# A nanobody against a bacterial UPF0033 domain

The target is a bacterial UPF0033 domain-containing protein, possibly a single domain of it: MTPPIDRASLVPGATVDFEDMGCGDLAIALMDAMKPLQPGQILKVRALDSGAVEDIPAWCRMRGHALLLSPDEQDREHYYIQKGA

The starting binder is a 124-residue nanobody: QVQLQESGGGLVQAGDSLRLSCAASGRTSNLKVYGWFRQAPGKEREFVAGIYWDSGRTHYADFVKGRFTISRDNVKNTVYLQMNSLKPEDTAVYYCAATYSIDGPRRPRFYAYWGQGTQVTVSS

The predicted pose of the binder on its target:
């Protein structure tokens, strides 16, 4: 059983705001936003599109990134994505 | 992707003005920040000015001291750097950059897209 991720311990390497950007553009923008990061660094993403709750986890699986946190009661708009190798 | 093309550089005398332009094309929707950076020979690339696209809010390096103004044209999808009272110390290649990042406009590492640069040379 892994310990819960402490949101306060996550230090983003970059923070991006995509607003309500749609799914096709979202995947490309995520790819571009990850480019300056090193493996292990965290991208904090604000994404408001209704499809993002499905699209971002799928994108992370496809690209080999770890989705550390999704929007929740404490933060309804942000995803924390750790860059994979 | 996003492509940035600078123009407007050149050779001028101290005290002159120049206006640099940066035309953005490609998938530019939702880019949050554009910045101007410069790099003189033997020096690190340094922040000059930045603009938040949606609000028009601007930030300047301390050495600018009111001499330069960054602005934007939403219709042309273009960012400008008006440079007044130019000094020989302003001689550098000037780069336009753009990013989705909101971590602030000053650090080059937060910018995903960069132009090829335009040379500005200020003779005494």
């Amino acid at each position: 059983m892994t310990p819960p991720i402490d949101r306060a311990s996550l230090v983003p390497g970059a923070t991006v705001d995509f607003e309500d950007m749609g799914c096709g553009d979202l995947a490309i923008a995520l790819m571009d936003a990850m480019k300056p990061l090193q493996p292990g660094q965290i991208l904090k993403v604000r994404a408001l599109d209704s499809g993002a709750v499905e699209d971002i986890p799928a994108w992370c699986r496809m690209r080999g990134h770890a989705l550390l946190l999704s929007p929740d009661e404490q933060d309804r708009e942000h995803y924390y994505i750790q860059k994979g190798a | 992707q996003v492509q940035l093309q600078e123009s407007g550089g050149g050779l001028v005398q101290a005290g002159d003005s120049l206006r640099l332009s940066c035309a953005a094309s490609g998938r530019t929707s939702n880019l949050k920040v554009y910045g101007w950076f410069r790099q003189a020979p033997g020096k690190e690339r340094e922040f000059v000015a930045g603009i938040y696209w949606d609000s028009g809010r601007t930030h300047y390096a301390d050495f600018v001291k009111g001499r330069f103004t960054i602005s934007r044209d939403n219709v042309k999808n273009t960012v400008y750097l008006q440079m007044n009272s130019l000094k020989p110390e302003d001689t550098a290649v000037y780069y336009c950059a753009a990013t989705y990042s909101i971590d602030g406009p000053r650090r080059p590492r937060f910018y995903a897209y960069w132009g090829q640069g335009t040379q500005v040379t200020v003779s005494s």

The site on the target takes in a strand, A14 to D17, with G13 just before it and the F18 to M21 loop just after. Alongside runs a helix bearing D25, A29, D32, A33 and K35, followed by P36 and L37, while L43 and R46 lie on another strand. All structures and effects described here come from computational prediction, and real binding may differ.

Numbering is sequential along each chain, without an antibody numbering scheme. Each mutant is made from and compared with the parent sequence, the best design up to that point.

## CDR3 position 100 and CDR1

Y100->L/D103->N, in CDR3, is predicted to be damaging. The pair removes an aromatic ring and a negative charge. Neither the starting nanobody nor the mutant settles reliably on the target, so no contacts explain the result, and the starting sequence remains the parent.

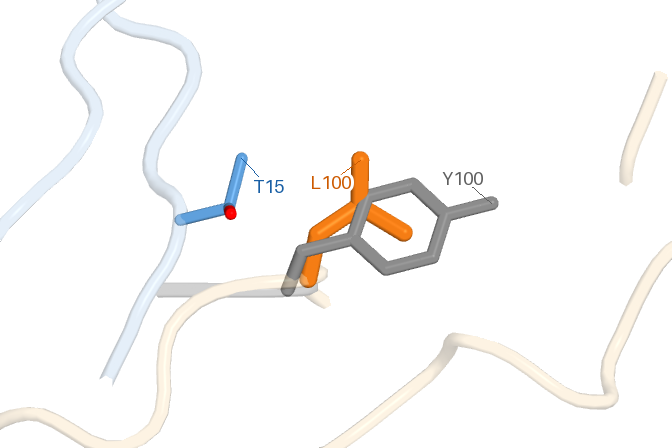
Y100->L near target T15, with the old binder laid onto the new pose; in the close-ups, old side chains are gray, new ones orange and target residues blue. Each close-up shows one of several predicted models, with close polar atoms joined by dashes; the text follows the consensus of the predictions, so the two can differ.

Y100->L alone is also predicted to bind worse. Leucine is therefore unfavorable even without the change at 103. It keeps the hydrophobic character of tyrosine but not its flat ring or hydroxyl, though with the placement still uncertain we cannot tell what is missed.

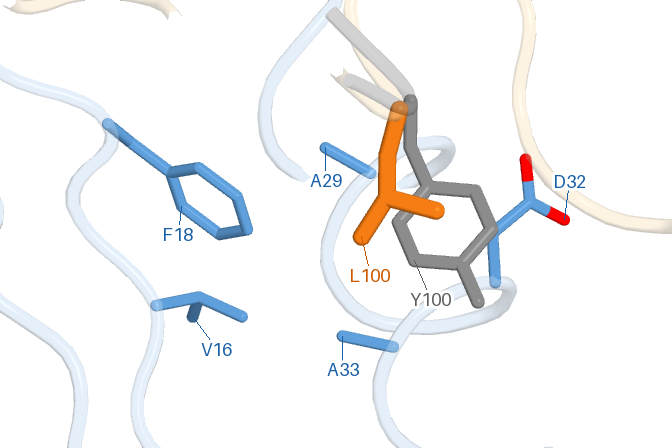
Y100->L with target V16, F18, A29, D32 and A33, the old binder laid onto the new pose.

For Y100->Q, the prediction is again worse binding, with no dependable pose. A polar amide serves no better than a branched hydrocarbon as a stand-in for tyrosine, which hints that the ring matters. Y100 stays.

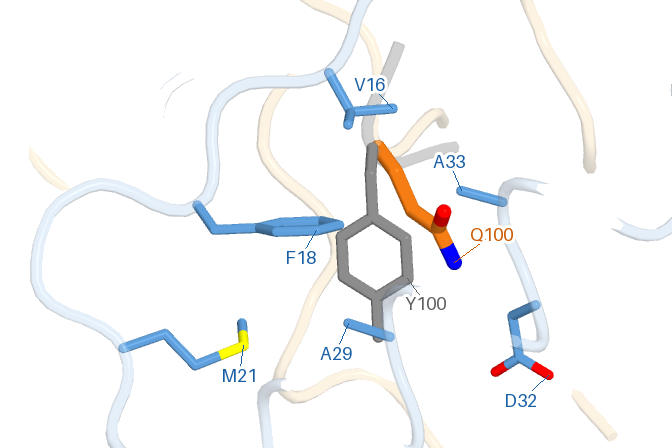
Y100->Q with target V16, F18, M21, A29, D32 and A33.

In CDR1, R27->D is predicted to be damaging. Turning a positive charge negative might be unwelcome near a site with so many acidic residues, but the docking is too uncertain to show this. Arginine is kept.

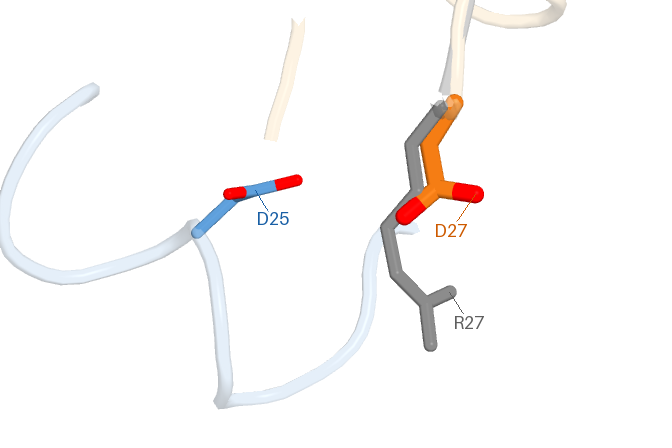
R27->D near target D25, with the old binder laid onto the new pose.

N30->E, in the same loop, is predicted to bind worse. It too adds negative charge and leaves the binding mode unresolved, so there is no contact to blame. The parent sequence is unchanged.

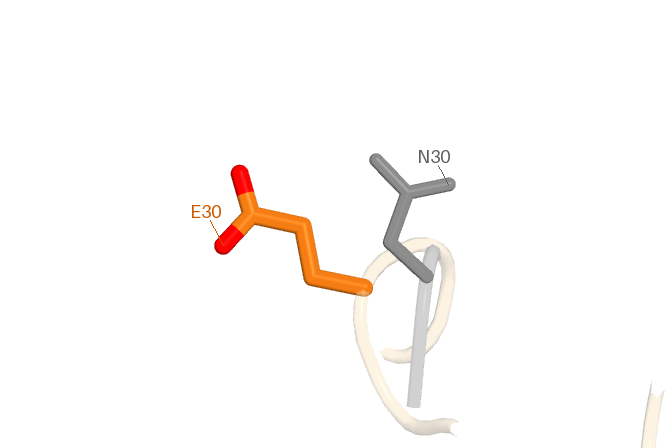
N30->E, with the old binder laid onto the new pose and no target residue close enough to be drawn.

## CDR3 along the target's strand and helix

S101->F/P105->V is predicted to be highly advantageous, and becomes the parent sequence. The nanobody now adopts a well-defined pose. Where it had a small polar serine, F101 lies against the target's A14, V16, A33 and P36, a nonpolar patch between strand and helix that suits a large hydrophobic ring. V105 makes no persistent contact, although removing a proline could alter the loop's shape, so this mutant alone cannot divide the credit.

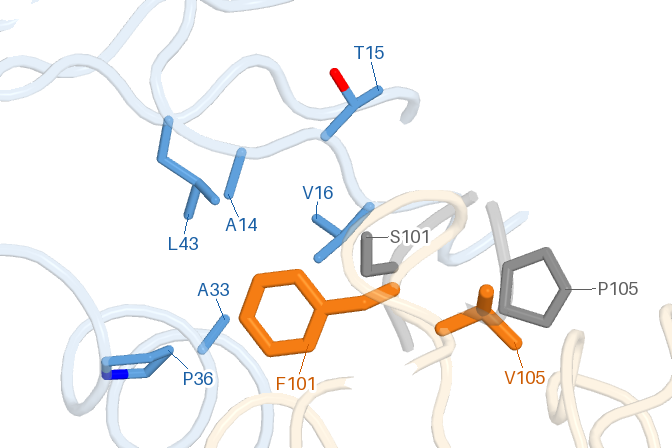
S101->F/P105->V with target A14, T15, V16, A33, P36 and L43.

Y100->D/F101->M is predicted to bind far worse. In the parent, Y100 rests on the target's V16, F18 and A29 and forms a main-chain hydrogen bond with D17, while F101 covers the neighboring patch. The mutant loses the defined pose. Aspartate brings a charge to a nonpolar surface and methionine is more flexible than a ring, so either could be responsible. Both aromatics stay.

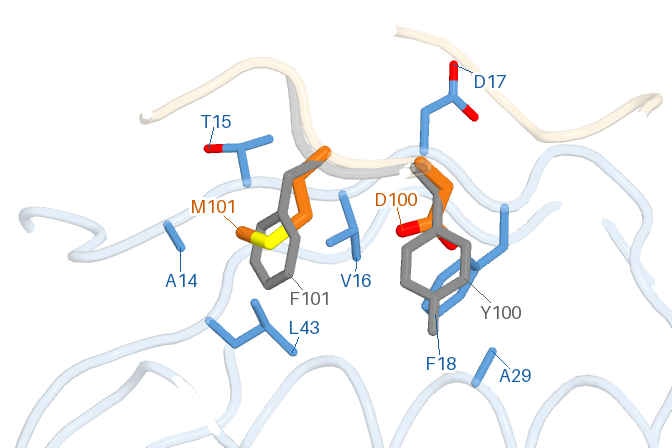
Y100->D/F101->M laid onto the earlier design's pose, with target A14, T15, V16, D17, F18, A29 and L43.

Further along CDR3, R109->Q/F110->L is predicted to be very damaging. The parent's R109 leans on target P36 and hydrogen-bonds to its backbone, and F110 contacts A14 and P36. With the smaller side chains, the nanobody can no longer be placed with confidence. Covering the end of the helix seems important, though the two mutations cannot be separated here, and neither is kept.

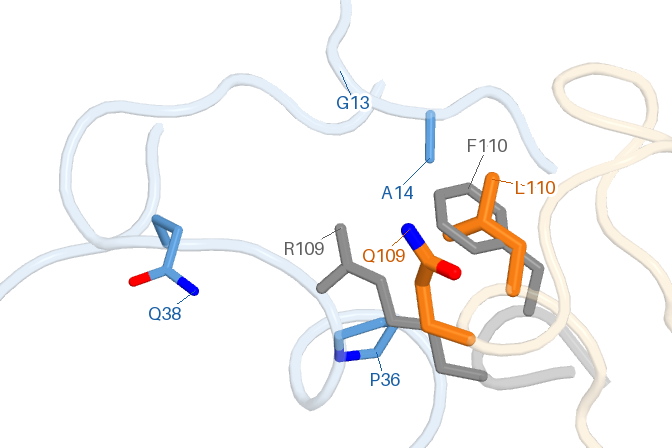
R109->Q/F110->L with target G13, A14, P36 and Q38.

The reversion F101->S is predicted to bind much worse. The ring's contacts with target A14, V16, A33 and P36 give way to an ill-defined pose. Because V105 is still present, this shows that P105->V is not enough and that the earlier gain needs F101. The parent keeps both.

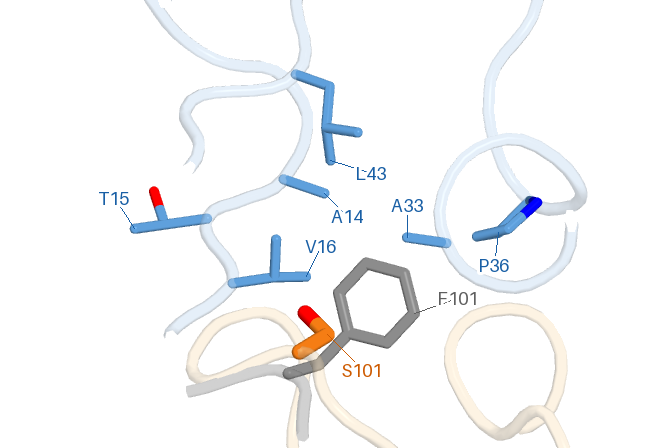
F101->S with target A14, T15, V16, A33, P36 and L43.

G104->N is predicted to bind far better and is carried forward. The glycine had no lasting contact, whereas asparagine hydrogen-bonds to the backbone of target G13, just before the strand. The nanobody's Y100 also gains contact with target M21. A short amide is well suited to exposed backbone, and replacing glycine may additionally steady the loop.

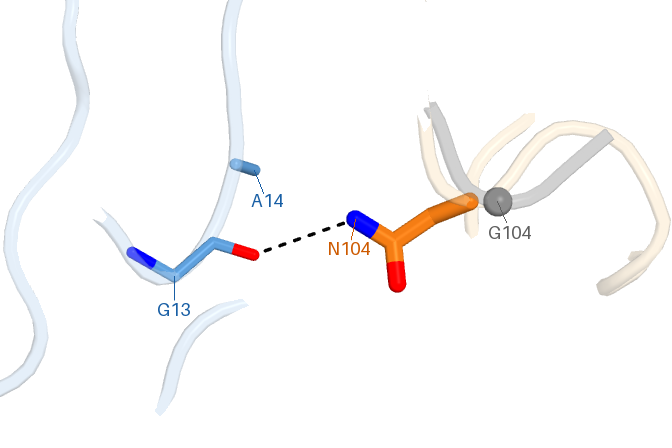
G104->N with target G13 and A14.

A112->F is predicted to be advantageous, and joins the parent sequence. Alanine only grazed the target's D32. Phenylalanine spreads across A29, D32 and A33 on the helix and reaches F18, while the nanobody's R109 picks up a hydrogen bond to the backbone of target K35. The small helix alanines probably leave room for a ring to lie against them.

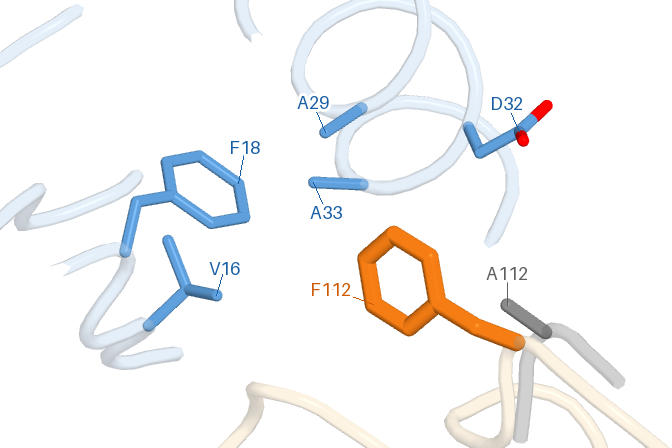
A112->F with target V16, F18, A29, D32 and A33.

With F101->D, predicted binding is far worse. In this parent the ring touches target L43 as well as A14, V16, A33 and P36, whereas aspartate merely brushes A14, T15 and V16. The losses spread: nanobody D103 leaves target A14, R109 loses its bond to the K35 backbone, and F112 parts from F18. A short, charged side chain is a poor match for this hydrophobic patch, and F101, which apparently supports its neighbors too, is retained.

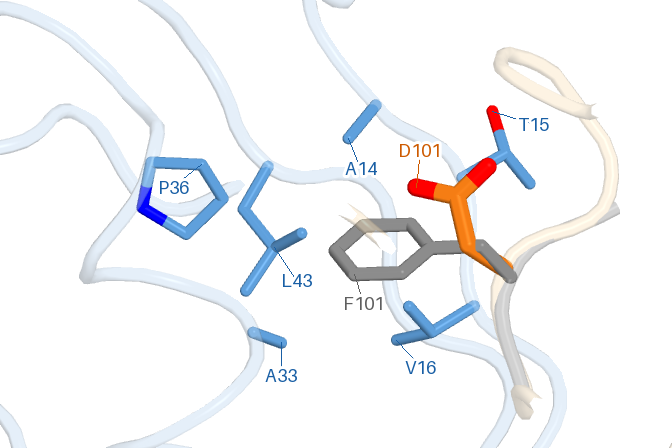
F101->D with target A14, T15, V16, A33, P36 and L43.

## The acidic edge and the adjoining nonpolar surface

In CDR2, D54->N is predicted to be tolerated, with essentially no change. The aspartate sits close to the target's E19, a pairing of like charges. Asparagine removes it but makes no steady contact of its own. The repulsion presumably costs little, perhaps because water screens it, and the parent keeps D54.

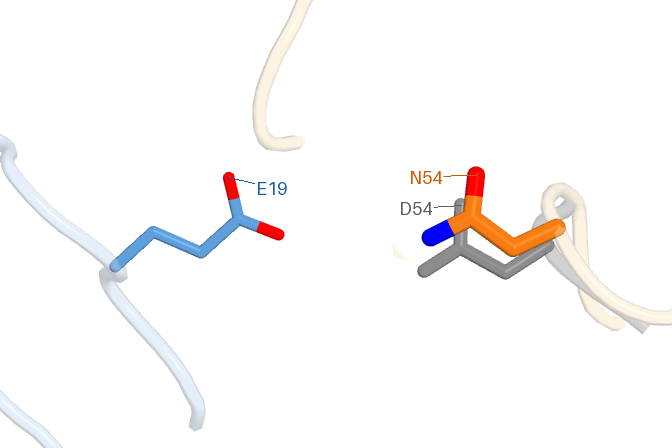
D54->N with target E19.

D54->Y/F112->R is predicted to bind worse and is not kept. Y54 only skims target E19. R112 contacts D32 and forms a salt bridge with it, but gives up the ring's contacts with the target's F18, A29 and A33.

The rest of the interface shifts as well. Nanobody N30 and Y100 gain contact with target M21 and A29 respectively, F101 loses L43, and R109 moves its backbone bond from K35 to P36. A salt bridge may be poor compensation for lost nonpolar packing, but neither mutation is tested alone, so the tyrosine could share the blame.

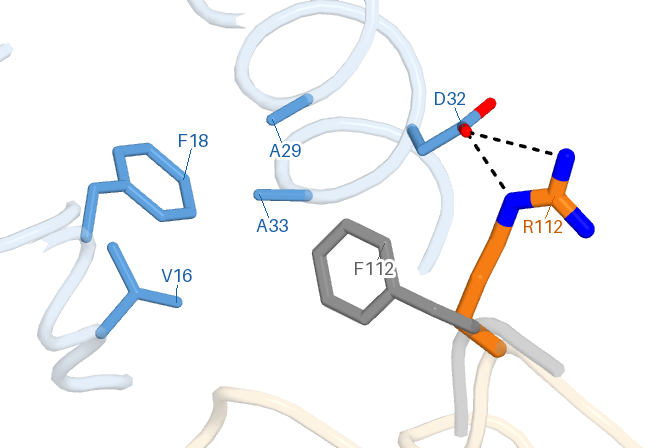
F112->R with target V16, F18, A29, D32 and A33.

F101->S, now in the parent carrying N104 and F112, is predicted to be severely damaging. Serine makes only glancing contact with target T15 and V16, leaving the patch around A33, P36 and L43 without its ring, and F112 loses target F18. New contacts from nanobody R27 to D25 and from Y100 to A29 do not make up for this. Since neutral serine fares badly, as aspartate does, lost hydrophobic bulk is the likely common cause. F101 stays.

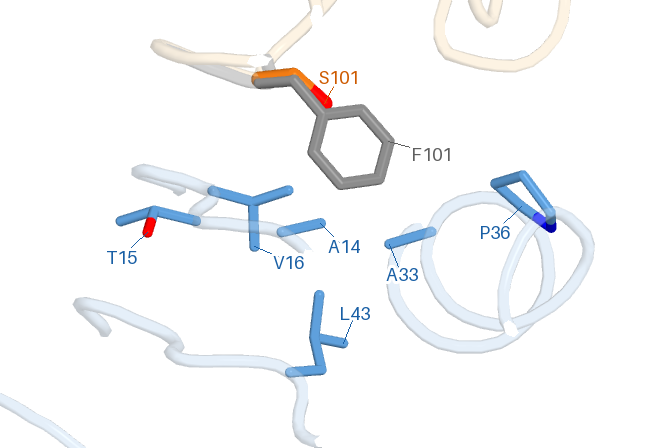
F101->S with target A14, T15, V16, A33, P36 and L43.

Back in CDR1, R27->Y leaves predicted binding about the same. The arginine's salt bridge with target D25 is replaced by a faint contact with D20. That bridge appears dispensable, as exposed ion pairs often are, and the earlier penalty for aspartate may reflect added negative charge more than the loss of arginine. The parent keeps R27.

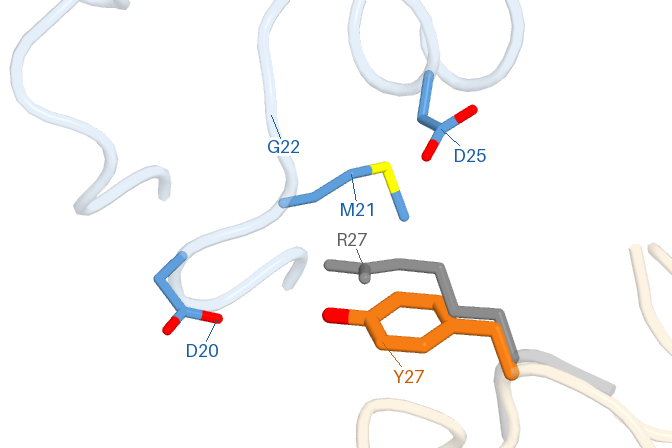
R27->Y with target D20, M21, G22 and D25.

F112->Y is predicted to be tolerated, with no clear gain or loss. Tyrosine keeps the ring against target A29, D32 and A33 and adds hydrogen bonds to the backbone of A29 and A33. However, it no longer contacts F18, and nanobody F101 loses target L43. The polar gains and packing losses may roughly cancel, and phenylalanine remains in the parent.

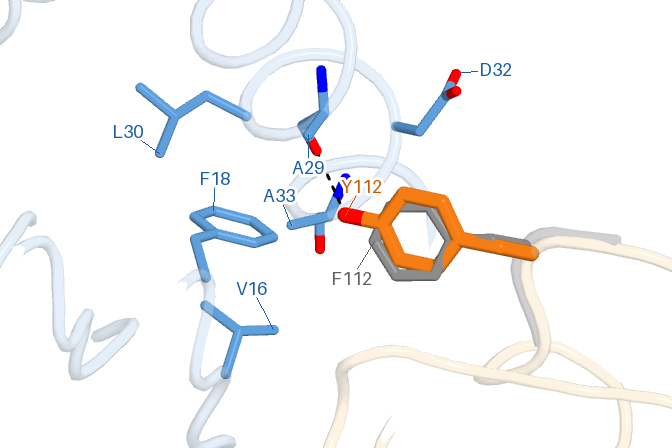
F112->Y with target V16, F18, A29, L30, D32 and A33.

F110->I is predicted to bind far worse. Phenylalanine spans the target's A14, P36 and L37, but isoleucine retains only a slight touch on P36, and F112 loses target F18. Nanobody K32 also moves away from the like-charged target R46, without rescuing the mutant. Hydrophobicity alone seems insufficient here: the position probably needs the reach and flat face of a ring, which would also fit the earlier result with leucine. F110 is kept.

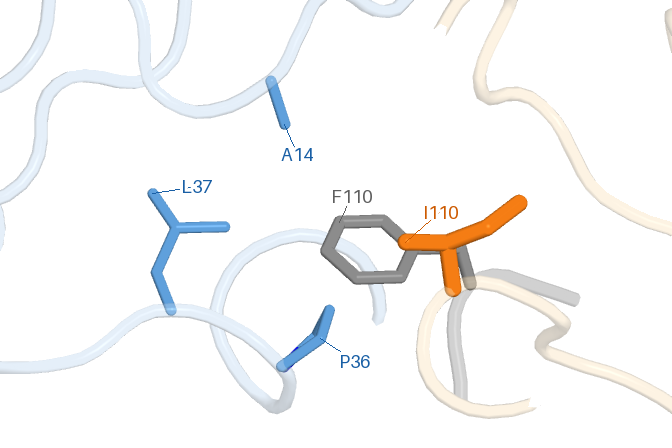
F110->I with target A14, P36 and L37.

## The assembled interface

The best design overall carries S101->F/G104->N/P105->V/A112->F, all in CDR3. It has a confidently modelled interface and is predicted to bind far better than the starting nanobody.

Its sequence is: QVQLQESGGGLVQAGDSLRLSCAASGRTSNLKVYGWFRQAPGKEREFVAGIYWDSGRTHYADFVKGRFTISRDNVKNTVYLQMNSLKPEDTAVYYCAATYFIDNVRRPRFYFYWGQGTQVTVSS

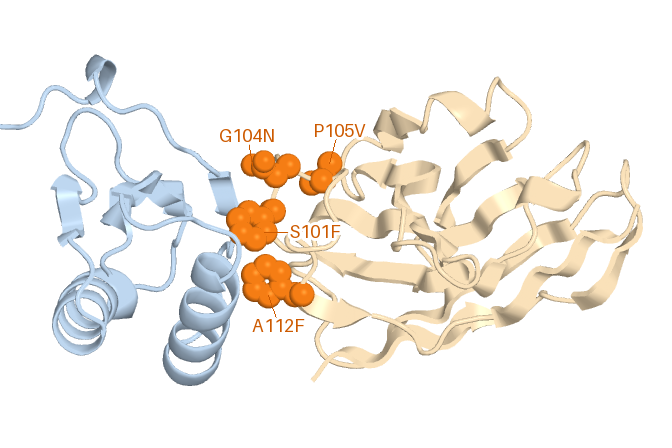
The whole final complex, with the target pale blue, the binder pale orange and the side chains that differ from the start shown as orange spheres.

The predictions favor a CDR3 that lays aromatic rings over the target's nonpolar surface. The best-supported are F101, on target A14, V16, A33, P36 and L43, and F110, on A14, P36 and L37. At nanobody position 112, phenylalanine and tyrosine serve about equally against the helix. Y100, on target F18 and M21, is preferred to leucine or glutamine, although those comparisons come from uncertain poses.

Around the rings, the modelled interface relies on hydrogen bonds to the target's backbone. Nanobody Y100 and I102 pair through their main chains with target D17 and T15, as one strand does with another. D103 also bonds to T15, N30 to F18 and R109 to K35. Among these polar contacts, the short amide of N104 at target G13 has the clearest support. V105 is carried along with no demonstrated role.

Charges at the edge seem to matter less, since removing the R27 salt bridge or the D54 repulsion changes little. Nanobody K32 forms salt bridges with target D17 and E19, but its importance is untested. The predictions argue against small polar or charged residues at 101 and against isoleucine at 110. More tentatively, they disfavor trading the ring at 112 for a salt bridge and adding acidic residues to CDR1.